# Antibody design against a toluene-4-monooxygenase system B family protein

The site on this bacterial toluene-4-monooxygenase system B family protein is mostly loop, mixing prolines and small residues with two glutamates. An antibody Fv must cover its nonpolar patches while finding partners for carboxylates and exposed backbone. All structures and outcomes here come from computation, not from measured binding.

Target: MPINALFIGDIVTQLVFVLDTDTIAEVAGKIAEHAVGIRVARRDAPMVVYFNGEPLPMSETVAGAGIQPLQCLTVRYAE

Starting Fv: VH: EVKLHQSGAELVNPGASVKISCKAPGYIPRGNKMEWVKQRPGHGLEWIGEINLVYGTTNYNEKFKDKATFTADTSSNTAYMQLSSLTSDDSAVYYCAKQWFKYWGQGTTVTVSS VL: DIELTQSPSSMYASLGERVTITCKASQDIGLDLNWFQQKPGKSPKTLIYHASFRADGVPSRFSGSGSGQDYSLIISSLEFEDMGIYYCLQLSALPHTFGGGTKLELK

This is the structural model for those sequences.
């Protein structure tokens, strides 16, 4: 499914394709591929994925989180 | 404060079954999963399992897979846990939780008479 | 199964004291750790989720920190209503597991 994604510190949002079986950790990695090391500096810190203003457990799935096509996800480094 | 509403206390005979309900308020904006937890004095808290309220998929703690059965009624936003073949070890307080344990139910006490 | 070891198992503290409760995981669980409080006869109340995020309505004296395997719950200035039992909970792997609890009592 396509989602609207923003890595905090980036100047653009992206359309990122994810599977309903992807973990939130895998989703974070897919979102980071197009931002980190390009427009957002790489940091040695864990990432946090936000959906509707709340952080998601990294081990949860897209299906378990209730994420629907074209909904918005935001990713940032924890600190 | 968002709270989940559970069905009332149960006093049941050994060998019987009980079905506990848990109703989420009209809208909890995140997460499709309802979690179930057992608490006994001296045994701490134990995760029983979870059900995805949209897809009906379940994950059971291996310790409880022959004890607990999860169902859901999406039209009423209600999850159910049935406990079968009750013994005194099943006497406990049972909680439901949602949004990755951010919100908890009030608890349902099950007492299995001996 | 991931074991969560809480320390201490019980403690006494004075009003206004800074209290630290720790939780150690048997393997890396990232940020997938919650802290909750339970008072006698009451349901759990989540204080901290995702290791460091304060739940709505939780006083600012509560904070959480840590990642990986080592986590802390901190009460910056203990108040009377903070007595009860505190638990950690991991959501990194199935089955989800709980710490053994820390009983906090007023000195």
């Amino acid at each position: 499914m396509p989602i609207n994604a923003l890595f905090i510190g980036d100047i653009v949002t992206q359309l990122v394709f994810v599977l309903d079986t992807d973990t939130i950790a895998e989703v974070a990695g897919k979102i980071a591929e197009h931002a980190v090391g390009i427009r957002v500096a790489r940091r040695d810190a864990p990432m946090v994925v936000y959906f509707n203003g709340e952080p998601l457990p990294m081990s949860e799935t897209v299906a378990g989180a209730g994420i629907q096509p074209l909904q918005c996800l935001t990713v940032r480094y924890a600190e | 404060e968002v709270k989940l509403h559970q069905s009332g206390a149960e006093l049941v005979n050994p060998g019987a079954s009980v079905k506990i309900s848990c109703k989420a308020p009209g809208y909890i904006p995140r997460g499709n999963k309802m979690e179930w937890v057992k608490q006994r004095p001296g045994h701490g808290l134990e995760w029983i399992g979870e059900i995805n309220l949209v897809y009906g998929t379940t994950n059971y703690n291996e310790k409880f897979k022959d004890k607990a059965t999860f169902t859901a009624d999406t039209s009423s936003n209600t999850a159910y846990m049935q406990l079968s073949s009750l013994t005194s070890d099943d006497s406990a307080v049972y909680y439901c939780a949602k949004q990755w344990f951010k919100y908890w139910g009030q608890g349902t006490t099950v007492t299995v008479s001996s | 199964d991931i074991e969560l070891t809480q320390s201490p198992s019980s403690m006494y503290a004075s009003l206004g004291e800074r209290v630290t409760i720790t939780c150690k995981a048997s393997q890396d669980i990232g940020l997938d750790l919650n802290w909750f409080q339970q008072k006698p006869g009451k349901s759990p109340k989540t204080l901290i989720y995702h290791a460091s995020f304060r739940a709505d309505g939780v006083p600012s004296r509560f904070s959480g920190s840590g990642s990986g395997q080592d986590y802390s719950l901190i009460i910056s200035s203990l108040e009377f209503e903070d007595m009860g039992i505190y638990y950690c909970l991991q959501l990194s792997a199935l089955p989800h597991t709980f710490g053994g609890g820390t009983k906090l009592e007023l000195k």

Numbering is sequential within each chain. Each candidate mutates the incumbent, the best design so far.

## 1. Heavy N52→D

Heavy N52, in CDR-H2, only grazes target A63 and G64. With aspartate here, predicted association is favored over the starting design, and the mutation stays.

The contact remains marginal, but heavy N32 now rests against target G64, while heavy K33 keeps only its salt bridge to target E60. The benefit may come indirectly, through positioning of CDR-H1.

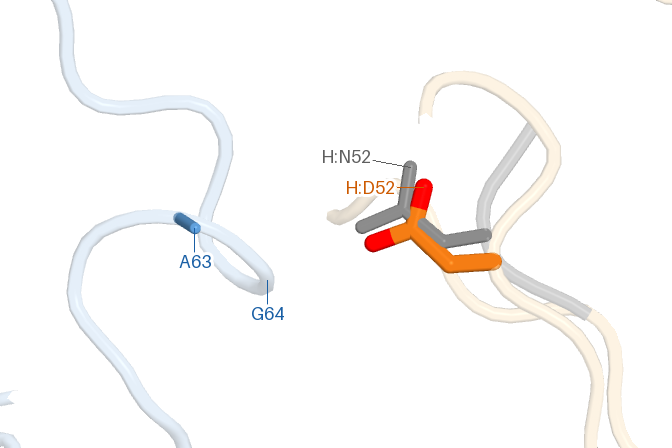
Heavy N52→D near target A63 and G64, with the old side chain gray, the new one orange and target residues blue. Each close-up shows one of several predicted models, with close polar atoms joined by dashes; the description keeps to bonds found in a majority of the models.

## 2. Heavy K33→L + heavy Y55→V + light D32→F + light H50→I

Heavy K33 pairs with target E60, and heavy Y55 touches target A63. Light D32 meets target P57 and hydrogen-bonds to the M58 backbone; light H50 lies against target P55. The mutations make predicted binding much weaker.

No reliable bound arrangement emerges. Losing a salt bridge and a hydrogen bond is a plausible cause, though no single mutation can be blamed.

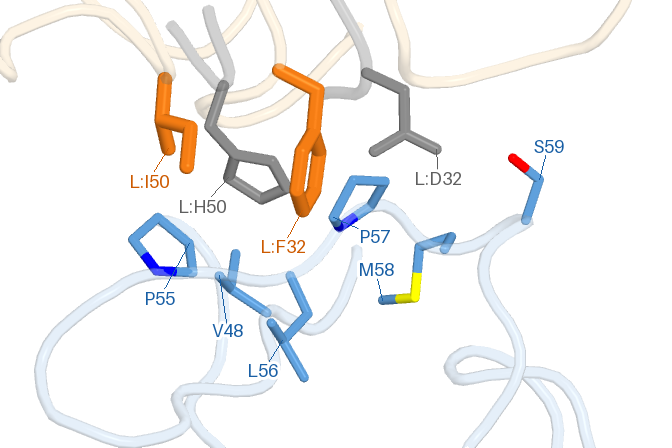
Light D32→F + light H50→I beside target P55, P57 and M58.

## 3. Light D32→L

This mutation alone replaces the CDR-L1 aspartate that touches target P57 and bonds to the M58 backbone. Relative to the incumbent, the candidate is predicted to bind far worse.

Leucine contacts both target residues but cannot hydrogen-bond through its side chain. Nonpolar contact is apparently a poor substitute for a polar partner to this backbone.

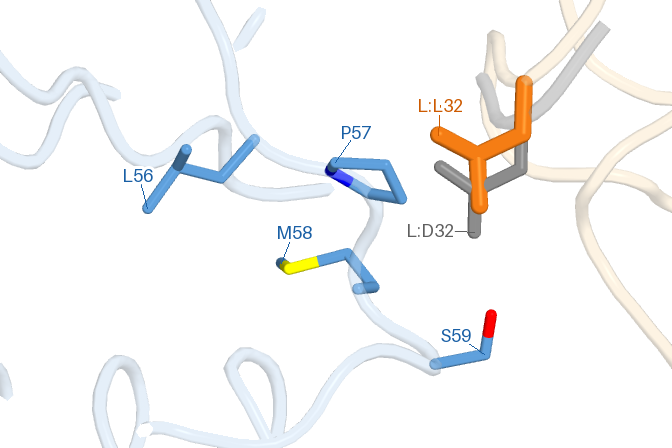
Light D32→L beside target P57, M58 and S59.

## 4. Heavy P29→L + heavy R30→I

In CDR-H1, P29 has no lasting target contact, while R30 touches target N52 and E54 and bonds to the N52 backbone. This form is predicted to outperform the incumbent, and both mutations carry forward.

Heavy I30 gives up the hydrogen bond and lies against target F51, N52 and E54; heavy L29 makes no persistent contact. Either nonpolar contact or release of proline's backbone constraint could be responsible.

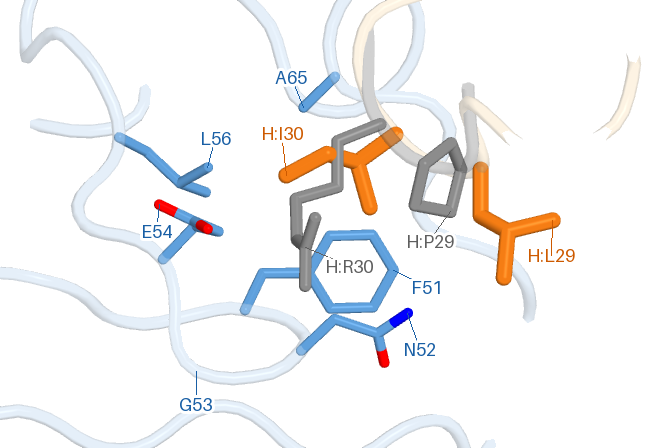
Heavy P29→L + heavy R30→I near target F51, N52 and E54.

## 5. Light L94→G + light H96→N

Neither CDR-L3 residue consistently reaches the target. Predicted association is on par with the incumbent, which stays.

The replacements also remain out of contact, although light L91 now meets target P57. These positions seem tolerant.

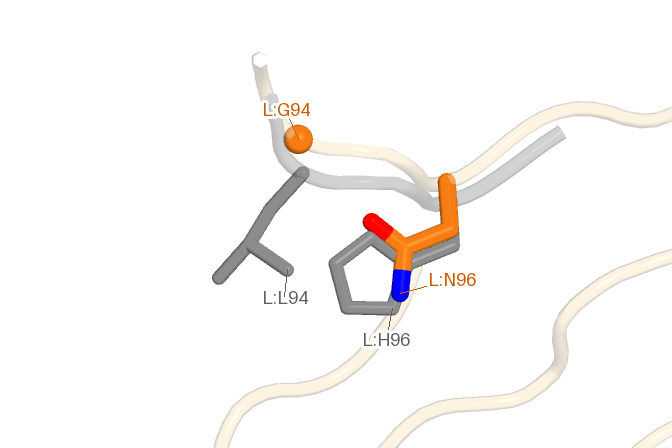
Light L94→G + light H96→N, with no target residue close enough to draw.

## 6. Heavy I28→T + light L33→F + light R54→L + light H96→N

None of these CDR residues holds a contact with the target. Together, the mutations make predicted binding stronger, and all four enter the incumbent.

The replacements make no stable contacts either. However, light L31 gains contact with target P46, and light D32 adds contact with target M58 and a bond to the S59 backbone, while heavy I30 leaves target F51. CDR-L1 may be better seated, but credit belongs to the set.

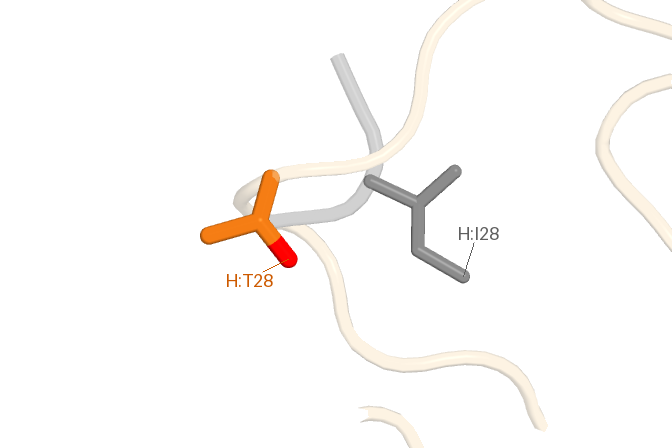
Heavy I28→T, with no target residue near enough to show.

## 7. Heavy G31→A + heavy Y55→F + light Y49→L + light F53→Q

Heavy G31 bonds backbone to backbone with target A65, and heavy Y55 touches target A63. Framework residue light Y49 bonds to target E54 and flanks P55; light F53 covers target Y50 and P55. The candidate is expected to bind far worse than the incumbent.

Both hydrogen bonds vanish, heavy F55 only brushes target A63, and light Q53 retains just target P55. These losses likely outweigh small gains at target F51 and S59.

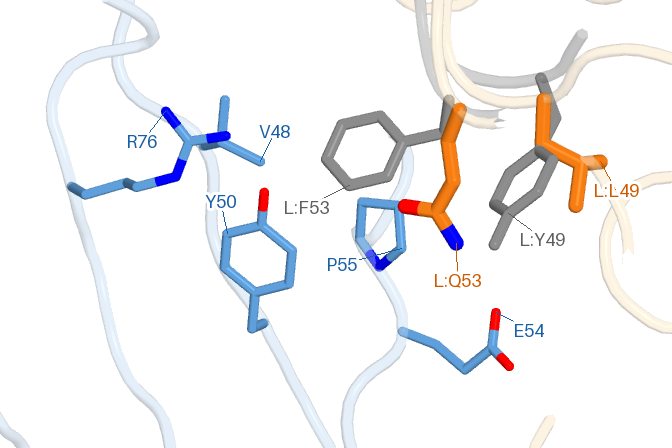
Light Y49→L + light F53→Q near target Y50, E54 and P55.

## 8. Heavy L29→F + heavy D52→N + heavy Q99→S + light P95→A

Heavy D52 skims target A63 and G64, heavy Q99 skims target E54, and the other two lack regular contacts. This form performs worse than the incumbent in the prediction.

Heavy S99 loses its marginal contact, and the shifts at heavy N32 and K33 seen in candidate 1 reverse. That fits a preference for aspartate at heavy 52, without isolating it.

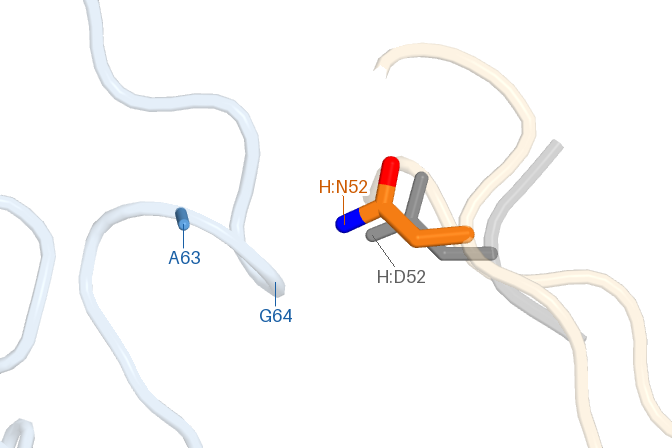
Heavy D52→N near target A63 and G64.

## 9. Heavy I30→R + heavy N32→G + light H50→Y + light F53→G

Heavy I30 touches target E54, and heavy N32 bonds to the backbone of target A63 and G64. Light H50 and F53 flank target P55, with F53 also reaching Y50. Predicted association is strongly disfavored relative to the incumbent.

The complex cannot be modelled with confidence. The two glycines remove contacting side chains and may loosen both loops.

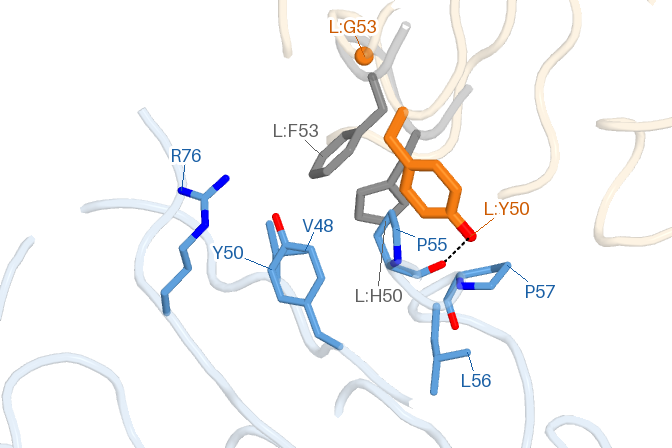
Light H50→Y + light F53→G near target Y50 and P55.

## 10. Heavy I30→V + heavy D52→E + heavy W100→H + light D32→F

Heavy W100, in CDR-H3, spans target L56, P57, E60 and A65 and hydrogen-bonds to E60. Heavy I30 meets target E54, heavy D52 grazes target A63 and G64, and light D32 holds target P57 through S59. The mutations make predicted binding much weaker.

No dependable placement results. Losing light D32 is already suspect, and histidine offers much less surface than tryptophan.

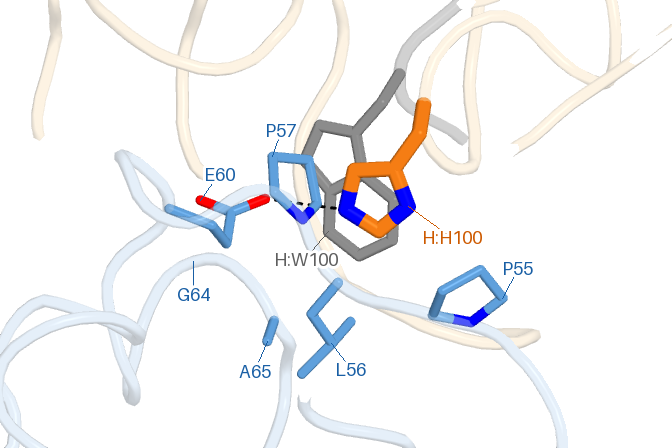
Heavy W100→H near target L56, P57, E60 and A65.

## 11. Heavy W100→L

Here only the tryptophan spanning target L56, P57, E60 and A65 changes. Relative to the incumbent, the leucine form is predicted to bind far worse.

Its position on the target is unresolved. Hydrophobicity alone seems insufficient: the indole supplies both a broad face and an NH donor for target E60.

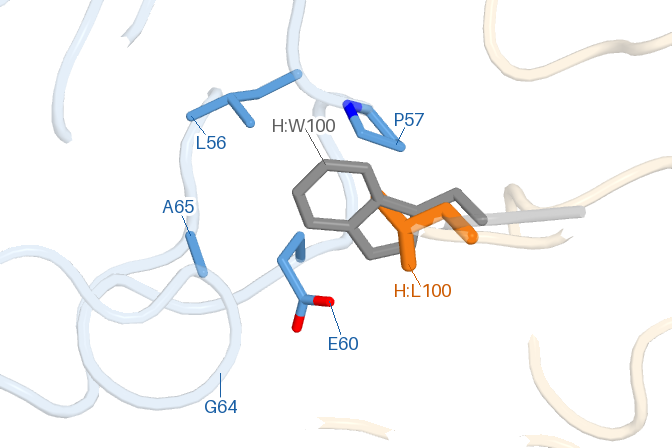
Heavy W100→L near target L56, P57, E60 and A65.

## 12. Light Y49→D + light H50→N + light L91→E + light S92→T

Light Y49 bonds to target E54 and, with light H50, borders target P55. Light L91 touches target P57 and bonds through its backbone to S59, which light S92 grazes. This form is predicted to perform far worse than the incumbent.

Light D49 loses the E54 bond and light E91 the P57 contact, while light N50 and T92 preserve their predecessors' contacts. Two added carboxylates may also be unwelcome at an acidic site.

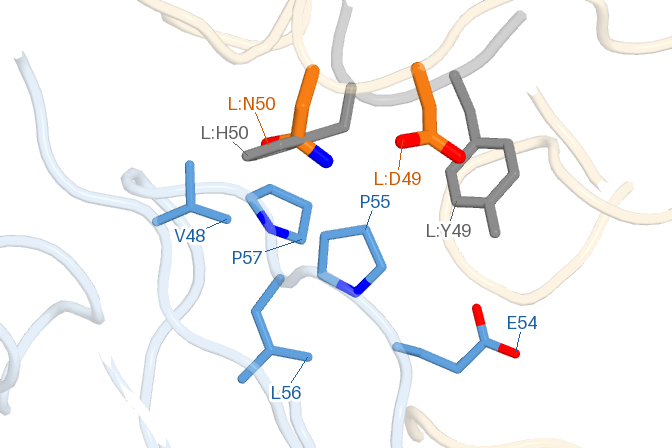
Light Y49→D + light H50→N near target E54, P55 and P57.

## 13. Heavy I30→T + light Y49→W

Both residues contact target E54, light Y49 through a hydrogen bond while also touching target P55. Predicted association is disfavored relative to the incumbent.

Heavy T30 shifts to target F51. Light W49 touches target E54 and P55 without the bond, suggesting that tyrosine's hydroxyl matters, although either mutation could carry the cost.

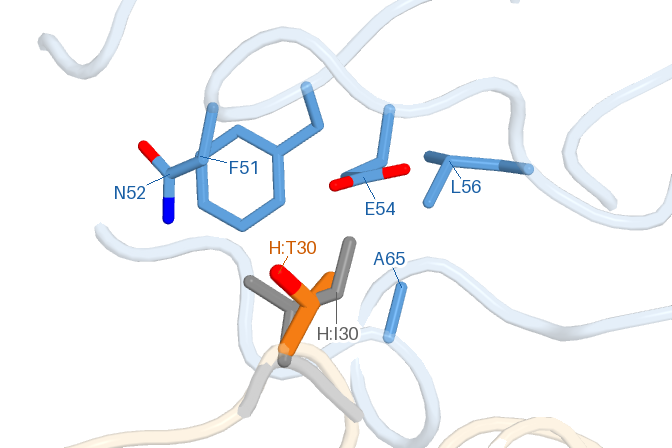
Heavy I30→T near target F51, N52 and E54.

## 14. Light F53→R

This CDR-L2 phenylalanine covers target Y50 and P55. The mutation makes predicted binding weaker.

Arginine keeps target P55 and bonds to the target G53 backbone, but loses Y50. Light L31 and D32 also lose the contacts gained in candidate 6. The ring likely suits this patch better than a flexible, charged side chain.

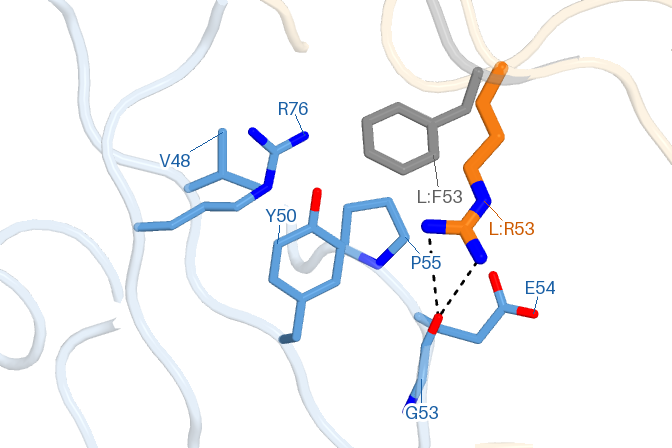
Light F53→R near target Y50, G53 and P55.

## 15. Heavy N32→Y

Heavy N32 rests against target G64, bonds to it backbone to backbone, and also bonds to the A63 backbone. The tyrosine form is predicted to bind worse than the incumbent.

It keeps the G64 bond and reaches target G66, but loses the A63 bond. A short polar side chain appears better matched to this backbone.

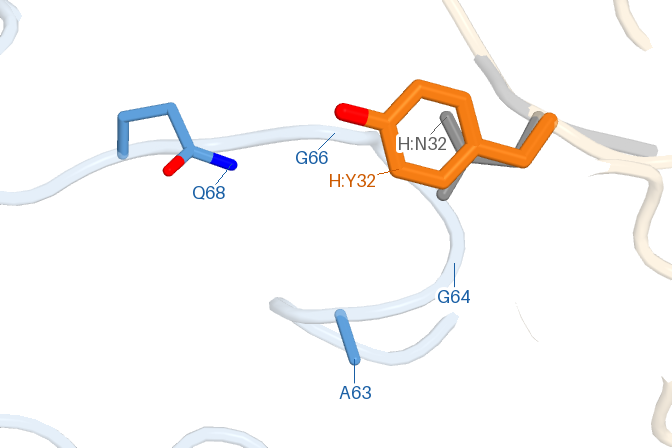
Heavy N32→Y near target A63, G64 and G66.

## What the predictions favor

Candidate 6 is best overall, with a confidently modelled interface and far better predicted binding than the start. It carries heavy I28→T + P29→L + R30→I + N52→D and light L33→F + R54→L + H96→N.

Final Fv: VH: EVKLHQSGAELVNPGASVKISCKAPGYTLIGNKMEWVKQRPGHGLEWIGEIDLVYGTTNYNEKFKDKATFTADTSSNTAYMQLSSLTSDDSAVYYCAKQWFKYWGQGTTVTVSS VL: DIELTQSPSSMYASLGERVTITCKASQDIGLDFNWFQQKPGKSPKTLIYHASFLADGVPSRFSGSGSGQDYSLIISSLEFEDMGIYYCLQLSALPNTFGGGTKLELK

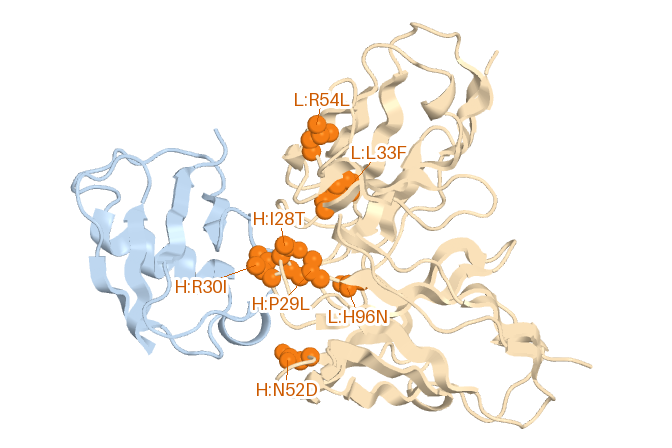
The final complex, with target pale blue, binder pale orange and side chains that differ from the start as orange spheres.

The predictions most clearly favor tryptophan at heavy 100, covering target L56, P57, E60 and A65, and aspartate at light 32, bonding to the target M58 and S59 backbone. Single mutations also support phenylalanine at light 53, asparagine at heavy 32 and aspartate at heavy 52.

Evidence from combined mutations suggests keeping heavy I30 and G31, heavy K33 against target E60, and light Y49 against target E54 and P55. Heavy K102 also forms a salt bridge with target E54 but is untested.

The modelled gains come from the rim and from residues outside direct contact. Avoid trading backbone-binding polar groups for hydrophobic bulk, shrinking the aromatics over the target's prolines, or adding carboxylates beside its glutamates.